Client: My target is an ArsR family transcriptional regulator from Thermococci, and my binder is a nanobody.

Target sequence: MIVVEKAKISIEKEILKLLKEKDELTVAFITRFLNERGVECTRQKVEKTLEKMFIAGLVEFFYKNGNHRRHYRLME

Starting nanobody: EVQLVESGGGLVQPGRSLTLSCAASGFTVRNSRSGWYRQAPGKQRELVAAIYQSKTEYADSVKGRFTISRDNAKNSIYLQMNSLRPEDTALYYCAAYDPRTGRRYWGQGTQVTVSS

Here is the predicted structure of the unmutated complex.
């Protein structure tokens, strides 16, 4: 069985699509939705991608309800 | 009250260097995502360089030529621009986002013009 290589750049684009559709999401929900849509990824890969996107100004994060869980949204 | 004050812009010939400075007051740059954006006439504002903690990101068009740095003691952000080209001509803005407060701040801009 030949393993199908997954295009790395699709994760960033798919995250942007999700956040446009869903407004704001945690890392856990982003990871779940990507996998449900056939974008195979680990939580750790999603976290690293989001950190790079945050520094680049494509997304931003904030905290809700006094917890320490990051919620990501598109940068306005 | 928060302020970001840019300085260091000017008119230079192609191939020369400039250093932009951004002095921040009213918040601490250490905990912020900070960066430089630029906007040329008729074009959309674009990210040039950003820094958060120990990590940086650069626009592809400036990699290897520009270097962003942060001085936490002076509460300032810098952009070293080497090997300047006419296409780098733009109004350069300092910006910061503090994820702890959710606040975003912009300076008024400093003009960089690269022309023979």
């Amino acid at each position: 069985m030949i393993v199908v290589e997954k295009a790395k750049i699709s994760i960033e684009k798919e995250i942007l699509k999700l956040l446009k559709e869903k407004d704001e999401l945690t890392v856990a929900f982003i990871t779940r939705f990507l996998n449900e849509r056939g974008v195979e990824c680990t939580r750790q890969k999603v976290e690293k991608t989001l950190e790079k996107m945050f520094i680049a100004g494509l997304v931003e994060f904030f905290y809700k309800n006094g917890n320490h869980r990051r919620h990501y949204r598109l940068m306005e | 009250e928060v302020q970001l004050v840019e300085s260091g812009g000017g008119l230079v010939q192609p191939g020369r260097s400039l250093t932009l400075s951004c002095a921040a007051s009213g918040f601490t740059v250490r905990n912020s995502r900070s960066g430089w954006y630029r906007q040329a006439p008729g074009k959309q504002r674009e990210l040039v360089a950003a820094i958060y903690q120990s990590k940086t990101e650069y626009a592809d068009s400036v990699k290897g030529r520009f270097t962003i740095s942060r001085d936490n003691a002076k509460n300032s952000i810098y952009l070293q621009m080497n090997s300047l080209r006419p296409e780098d001509t733009a109004l350069y803005y300092c910006a910061a986002y503090d994820p702890r407060t959710g606040r975003r701040y912009w300076g008024q801009g400093t003009q960089v013009t690269v022309s023979s």

What does the site look like?

Consultant: It spans a helical stretch of the target, including Glu51, Lys52, Phe54, Ile55 and Ala56, the strand residues Glu60, Phe61, Phe62 and Arg73, and nearby loops. Numbering runs sequentially along each chain, without an antibody scheme. All structures and binding effects here come from computation rather than measurement. Each candidate is compared with its parent, the best design up to that point.

Client: What happens with Y97S and R104W, both in CDR3?

Consultant: The pair is computed to be strongly unfavorable. In the parent, Tyr97 lies against the target's Phe54 and Glu60 and hydrogen-bonds to its Phe61 backbone, while Arg104 forms a salt bridge with target Glu60 and touches Met75. Serine probably lacks the reach, and tryptophan lacks the charge. The candidate has no reliable pose, and the parent stays.

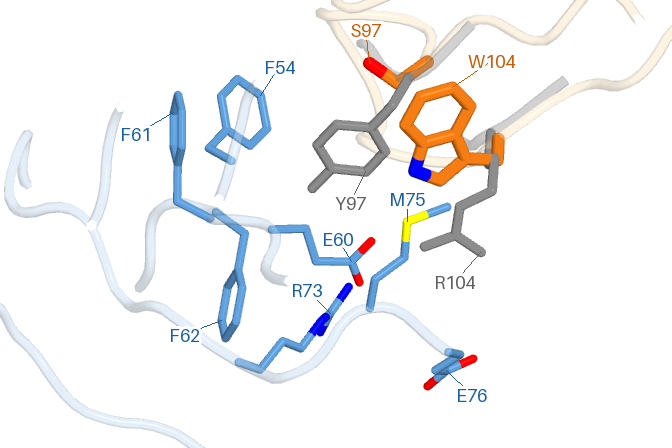
Y97S and R104W are laid onto the parent's pose, with old side chains gray, new ones orange, and target residues, including Phe54, Glu60 and Phe61, blue. The close-ups each come from a single predicted structure, whose polar contacts are dashed; the description keeps to bonds found in a majority of the models.

Client: And R33S in CDR1 with R104H?

Consultant: This too is computed to be very unfavorable. The binder's Arg33 rests on target Phe54 and Ile55 and hydrogen-bonds to their backbone, a distance serine is unlikely to span. Histidine, short and mostly neutral, seems a poor partner for target Glu60. Where this candidate would sit is uncertain.

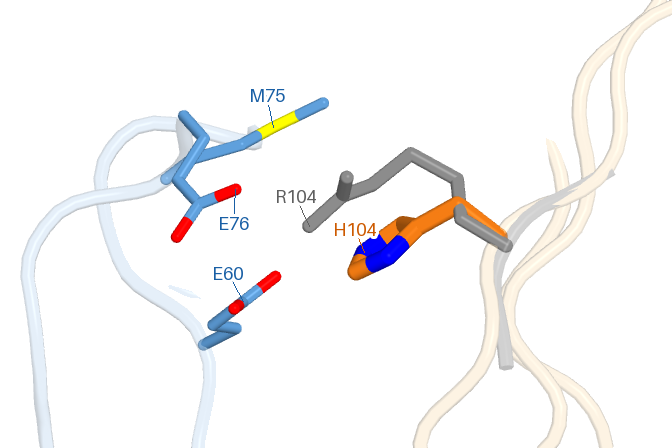
R104H is overlaid on the parent's pose beside target Glu60, Met75 and Glu76.

Client: How about Y52W in CDR2 and P99M in CDR3?

Consultant: Together they are computed to be unfavorable. The parent's Tyr52 covers target Phe54 and Ile55, and its Pro99 meets target Phe61. Tryptophan may be too bulky, and methionine may loosen a loop that proline stiffens, but there is no dependable pose to show either effect.

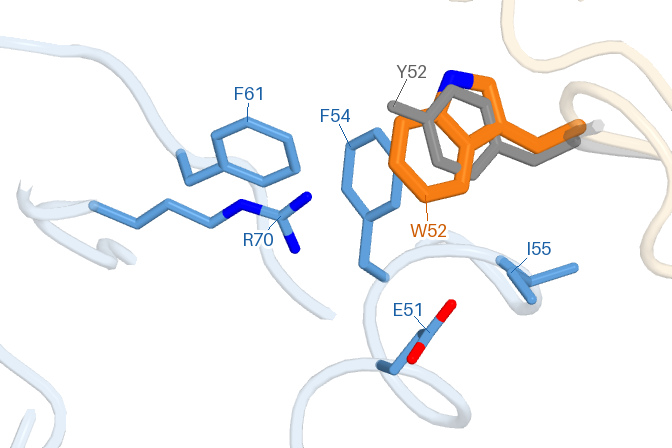
Y52W is shown with target Phe54, Ile55 and Phe61.

Client: What of Q53D in CDR2 with G102A in CDR3?

Consultant: That combination is computed to be strongly favorable, and it becomes the parent. The binder's Gln53 only grazes target Glu51, and Asp53 keeps no steady contact. Its Gly102 has no stable partner, whereas Ala102 brushes target Phe62 and Arg73. Such light contacts don't explain so large a gain. Alanine may steady the loop, being less flexible than glycine, but neither mutation can be credited alone.

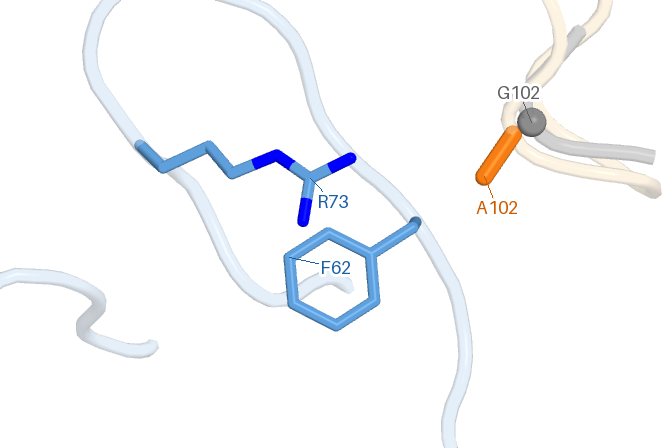
G102A appears beside target Phe62 and Arg73.

Client: On that parent, what do Y97F and R104K do?

Consultant: They are computed to be highly unfavorable. The binder's Phe97 still lies against target Phe54 and Glu60, but it lacks tyrosine's hydroxyl and loses both the hydrogen bond and the packing with target Phe61. Its Lys104 merely skims target Glu60, Met75 and Glu76, where arginine makes a salt bridge to Glu60. Keeping a ring and a positive charge is apparently not enough.

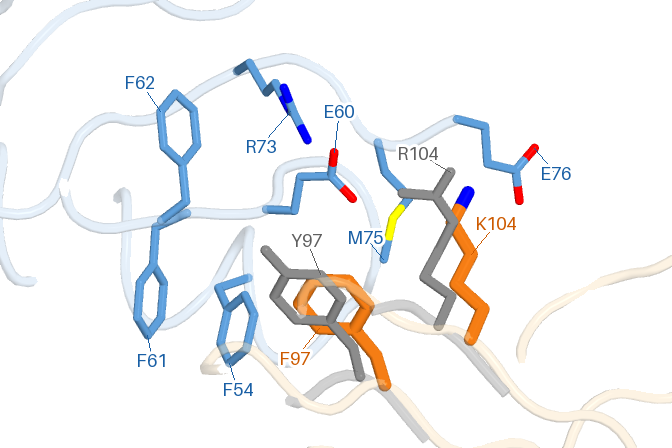
Y97F and R104K are drawn with target Phe54, Glu60, Phe61 and Met75.

Client: Suppose CDR3 takes two aromatics, P99W and R104Y.

Consultant: The effect is computed to be sharply unfavorable. The binder gives up the compact proline on target Phe61 and the arginine paired with target Glu60. No trustworthy placement emerges, plausibly because tryptophan crowds the loop and tyrosine cannot supply the missing charge.

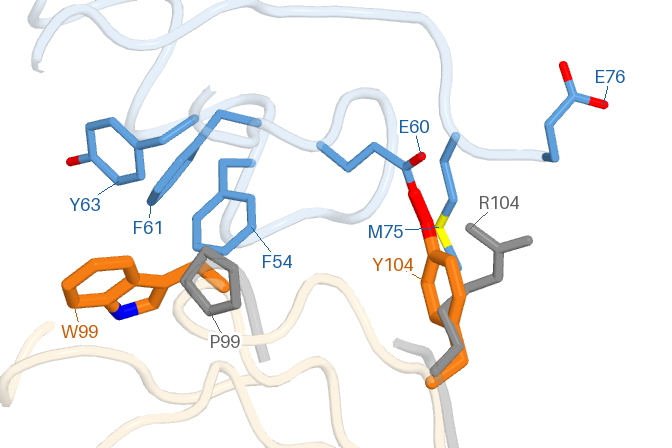
P99W and R104Y appear with target Glu60, Phe61 and Tyr63.

Client: And aromatics in the other loops, R33Y with Y52W?

Consultant: Those are also computed to be strongly unfavorable. In this parent, Arg33 hydrogen-bonds to the backbone of target Phe54, and both it and Tyr52 press against target Phe54 and Ile55, with the tyrosine also reaching Phe61. Two bulky replacements may compete for one patch of helix, though their contacts cannot be assigned.

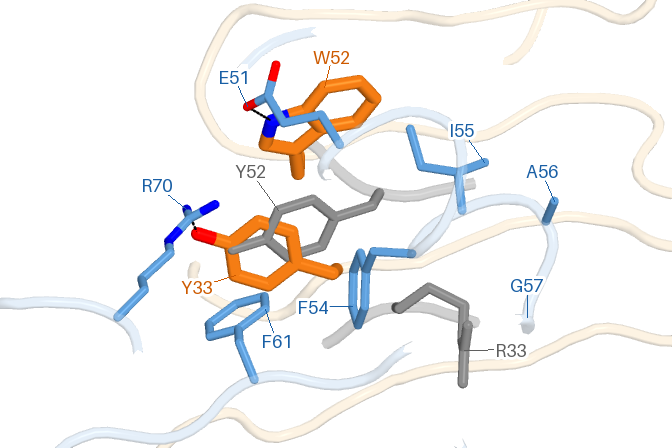
R33Y and Y52W are shown near target Phe54, Ile55 and Phe61.

Client: What about the CDR2 neighbors K55Y and T56N?

Consultant: This candidate is computed to be unfavorable. The binder's Lys55 forms a salt bridge with target Glu51 and leans on target Ile55; tyrosine keeps only the packing. Binder position 56 just grazes that isoleucine as either threonine or asparagine, so the lost charge pair is the likelier cause.

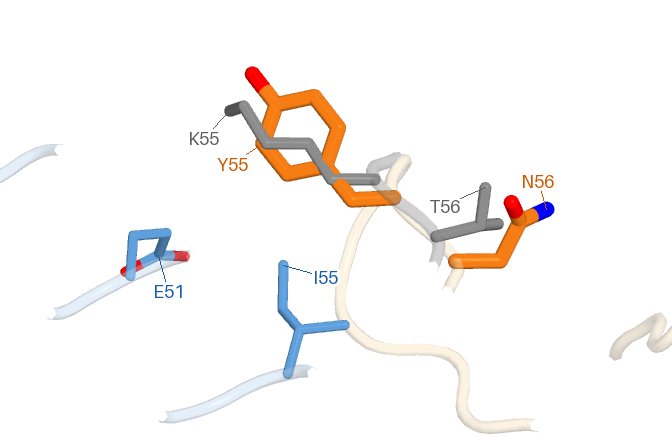
K55Y and T56N are drawn beside target Glu51 and Ile55.

Client: How does A50S in CDR2 fare with Y97H?

Consultant: It is computed to be unfavorable by a wide margin. The parent's Ala50 sits against target Ile55, a nonpolar surface that may suit a hydroxyl poorly. Histidine is shorter than the binder's Tyr97 and might miss the backbone of target Phe61. Both ideas are inferences, since the pose is unresolved.

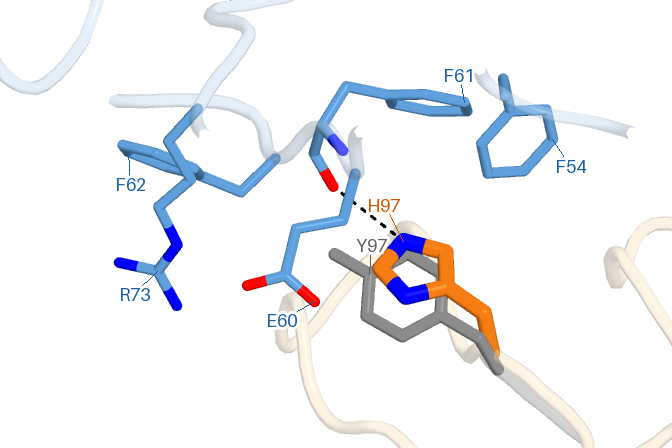
Y97H appears with target Phe54, Glu60 and Phe61.

Client: What if both mutations fall in CDR1, R30S and R33Y?

Consultant: The result is computed to be very unfavorable, with no convincing pose. The binder's Arg30 has no lasting target contact, so suspicion falls on losing Arg33, which covers target Phe54 and Ile55 and bonds to the Phe54 backbone. An indirect role for Arg30 remains possible.

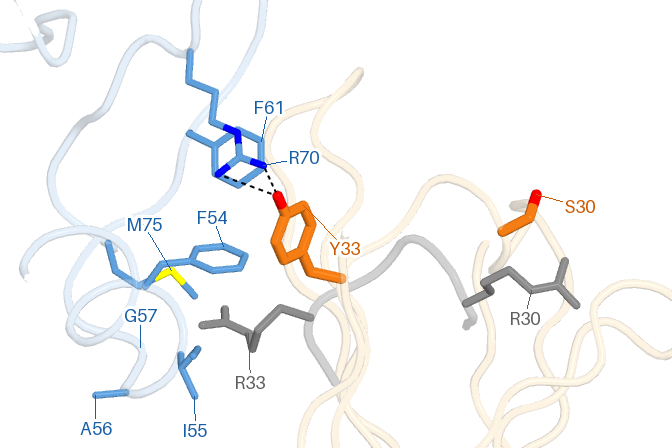
R30S and R33Y are shown with target Phe54, Ile55 and Ala56.

Client: And A50Y together with R100M in CDR3?

Consultant: These are computed to be heavily unfavorable. The binder's Tyr50 extends beyond alanine's contact with target Ile55 to Ala56 and Gly57, and its Met100 settles against target Tyr63, which arginine only brushes. Binder Arg33 even gains a hydrogen bond to the backbone of target Val59. However, the framework's Leu47 loses its contact with target Ala56. The large ring may wedge the partners into a poorer fit despite the added contacts.

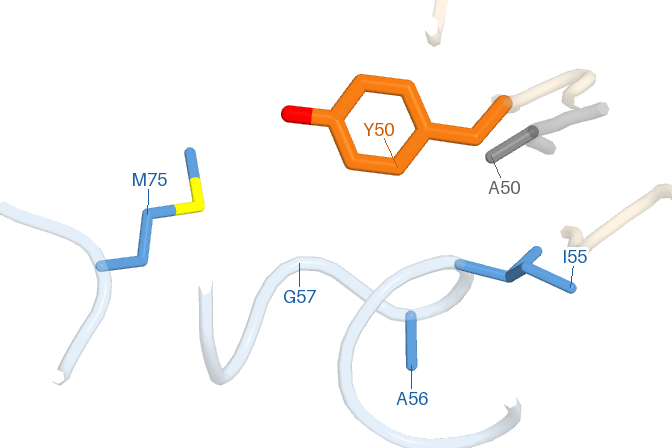
A50Y is drawn with target Ile55, Ala56 and Gly57.

Client: What do two arginines do, Y52R and Y97R?

Consultant: They are computed to be strongly unfavorable. Both of the parent's tyrosines lie against target Phe54 and Phe61, and Tyr97 adds its backbone hydrogen bond. Flexible, charged chains probably substitute poorly for rings on this aromatic patch, and the candidate cannot be placed with confidence.

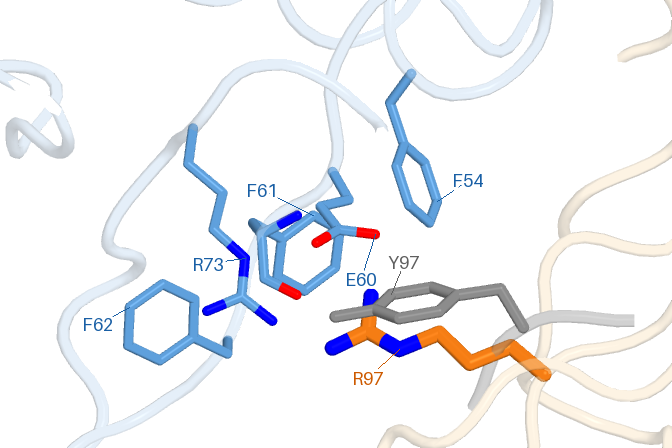
Y97R is superimposed on the parent's pose near target Phe54, Glu60 and Phe61.

Client: How about S34V in CDR1 with Y52F?

Consultant: This pair is computed to be favorable, so both mutations join Q53D and G102A in a new parent. The binder's Phe52 keeps tyrosine's contacts with target Phe54, Ile55 and Phe61, suggesting that the hydroxyl is dispensable here. Binder position 34 has no steady target contact before or after, so any effect of valine is probably internal. Meanwhile, the binder's Asp53 comes close to the like-charged target Glu51, and its Lys55 slips off target Ile55. The contacts leave the gain unexplained.

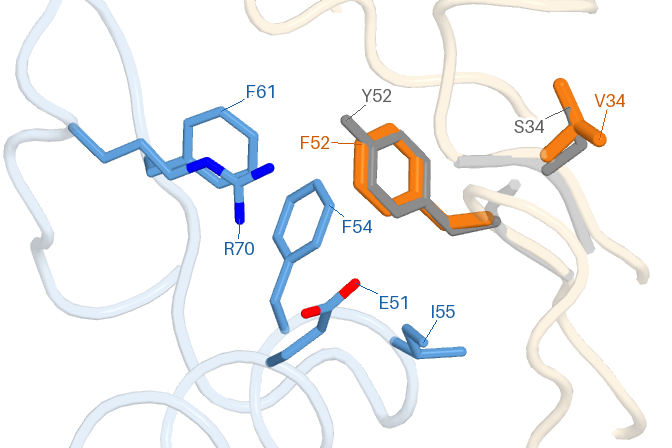
S34V and Y52F appear with target Glu51, Phe54, Ile55 and Phe61.

Client: From there, what about R33F and T56F?

Consultant: That candidate is computed to be highly unfavorable. The parent's Arg33 hydrogen-bonds to the backbone of target Phe54 and Ile55, which a phenylalanine side chain cannot do. Its Thr56 hardly reaches target Ile55, and with no reliable pose, the effect of a ring there is unclear.

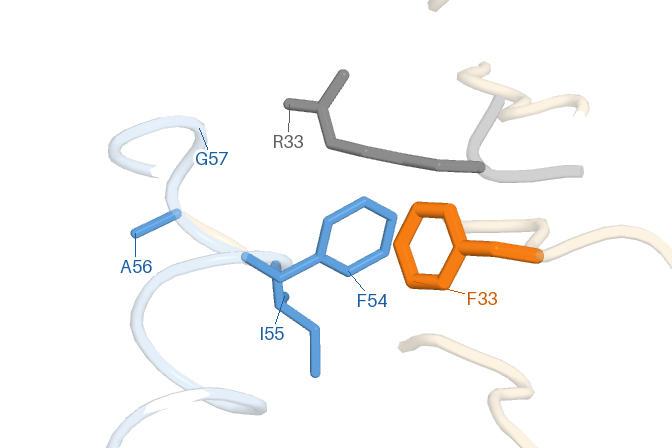
R33F is shown beside target Phe54, Ile55, Ala56 and Gly57.

Client: And R33Y paired with D53E?

Consultant: Again the change is computed to be very unfavorable, and the placement is uncertain. Glutamate retains the binder's negative charge near target Glu51 and could bring it closer. Still, R33Y fares badly with each partner mutation, which points toward the loss of arginine's hold on the target backbone.

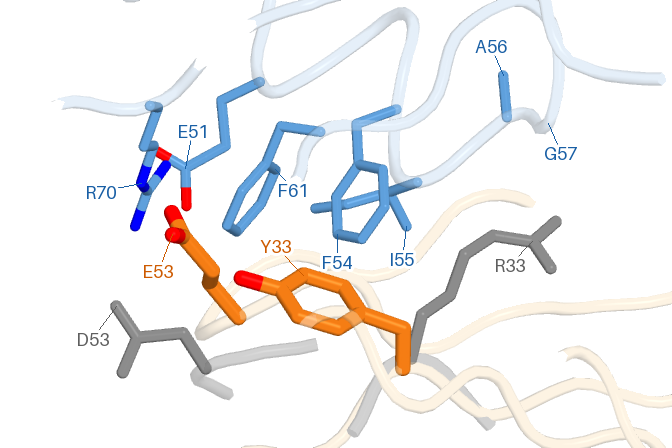
R33Y and D53E are laid onto the parent's pose near target Glu51, Phe54 and Ile55.

Client: What happens with R33Q and F52Y?

Consultant: The two are computed to be sharply unfavorable, leaving no dependable pose. Tyrosine at binder position 52 meets the same target residues as phenylalanine in the previous parent, so R33Q is the stronger suspect. Glutamine can donate hydrogen bonds, but it is shorter than arginine and neutral, and may not engage the backbone of target Phe54 and Ile55.

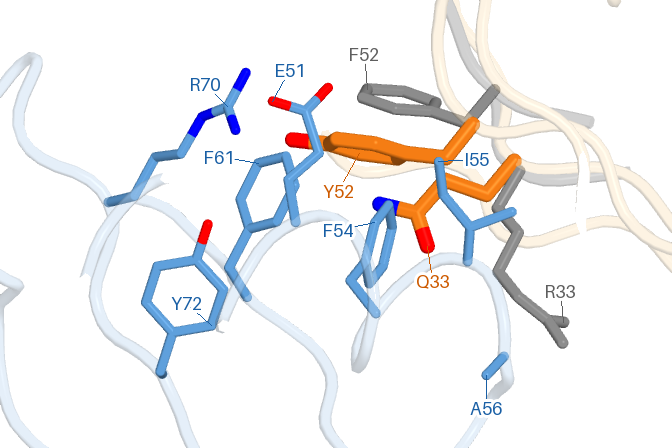
R33Q and F52Y are overlaid on the parent's pose with target Phe54, Ile55 and Phe61.

Client: How do K55D and Y97L compare with the parent?

Consultant: They are computed to be strongly unfavorable. Aspartate reverses the charge that pairs the binder's Lys55 with target Glu51. Leucine is hydrophobic, but offers neither Tyr97's flat ring for target Phe54 nor its hydroxyl for the Phe61 backbone. Either loss could matter, as the new contacts are undetermined.

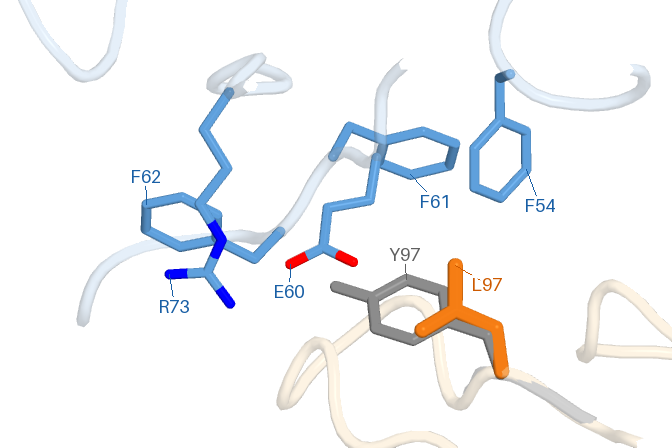
Y97L is drawn with target Phe54, Glu60 and Phe61.

Client: And R33T with P99W?

Consultant: By a large margin, this is computed to be unfavorable. Threonine is probably too short to reach target Phe54 and Ile55 as arginine does, and tryptophan may not fit where proline meets target Phe61. No clear pose results, and the parent stands.

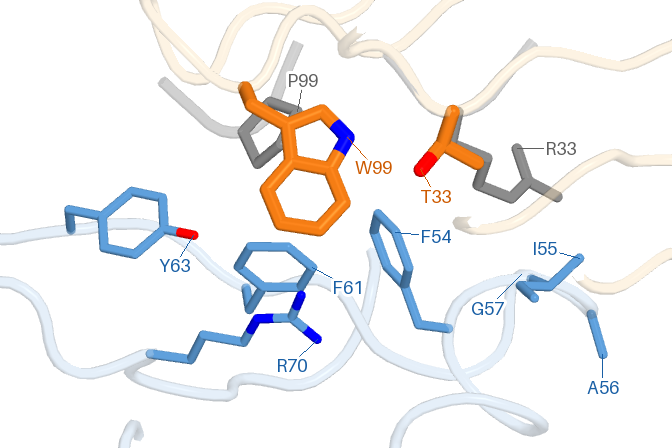
R33T and P99W are superimposed on the parent's pose near target Phe54, Ile55 and Phe61.

Client: Which design comes out best overall?

Consultant: The one carrying S34V, Y52F, Q53D and G102A. It is computed to be far more favorable than the start, and its interface is predicted with confidence.

Its sequence is: EVQLVESGGGLVQPGRSLTLSCAASGFTVRNSRVGWYRQAPGKQRELVAAIFDSKTEYADSVKGRFTISRDNAKNSIYLQMNSLRPEDTALYYCAAYDPRTARRYWGQGTQVTVSS

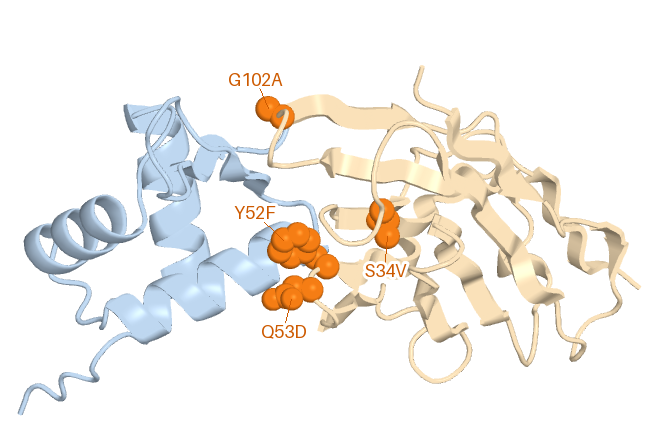
The whole complex shows the target in pale blue and the binder in pale orange, with side chains that differ from the start as orange spheres.

Client: So what does this target want from a binder?

Consultant: The predictions favor nonpolar cover for the target's Phe54, Ile55, Ala56 and Phe61. The binder supplies it with a phenyl ring at 52, a small alanine at 50, proline at 99 and Leu47 in the framework. They also favor side chains that both pack and hydrogen-bond to the target's backbone: arginine at 33 and tyrosine at 97.

Around that center, salt bridges join binder Arg104 to target Glu60, binder Lys55 to target Glu51, and binder Glu57 to target Lys52, although Glu57, like Leu47, is never varied. The binder's Asp53 and Ala102 are favored as a pair, as are Val34 and Phe52.

Because every mutation comes with a partner, single positions are judged by inference. Even so, the predictions argue against replacing the binder's Arg33, Tyr97 or Arg104, even with similar residues, against adding bulk at 50, 52 or 99, and against removing the positive charge at 55.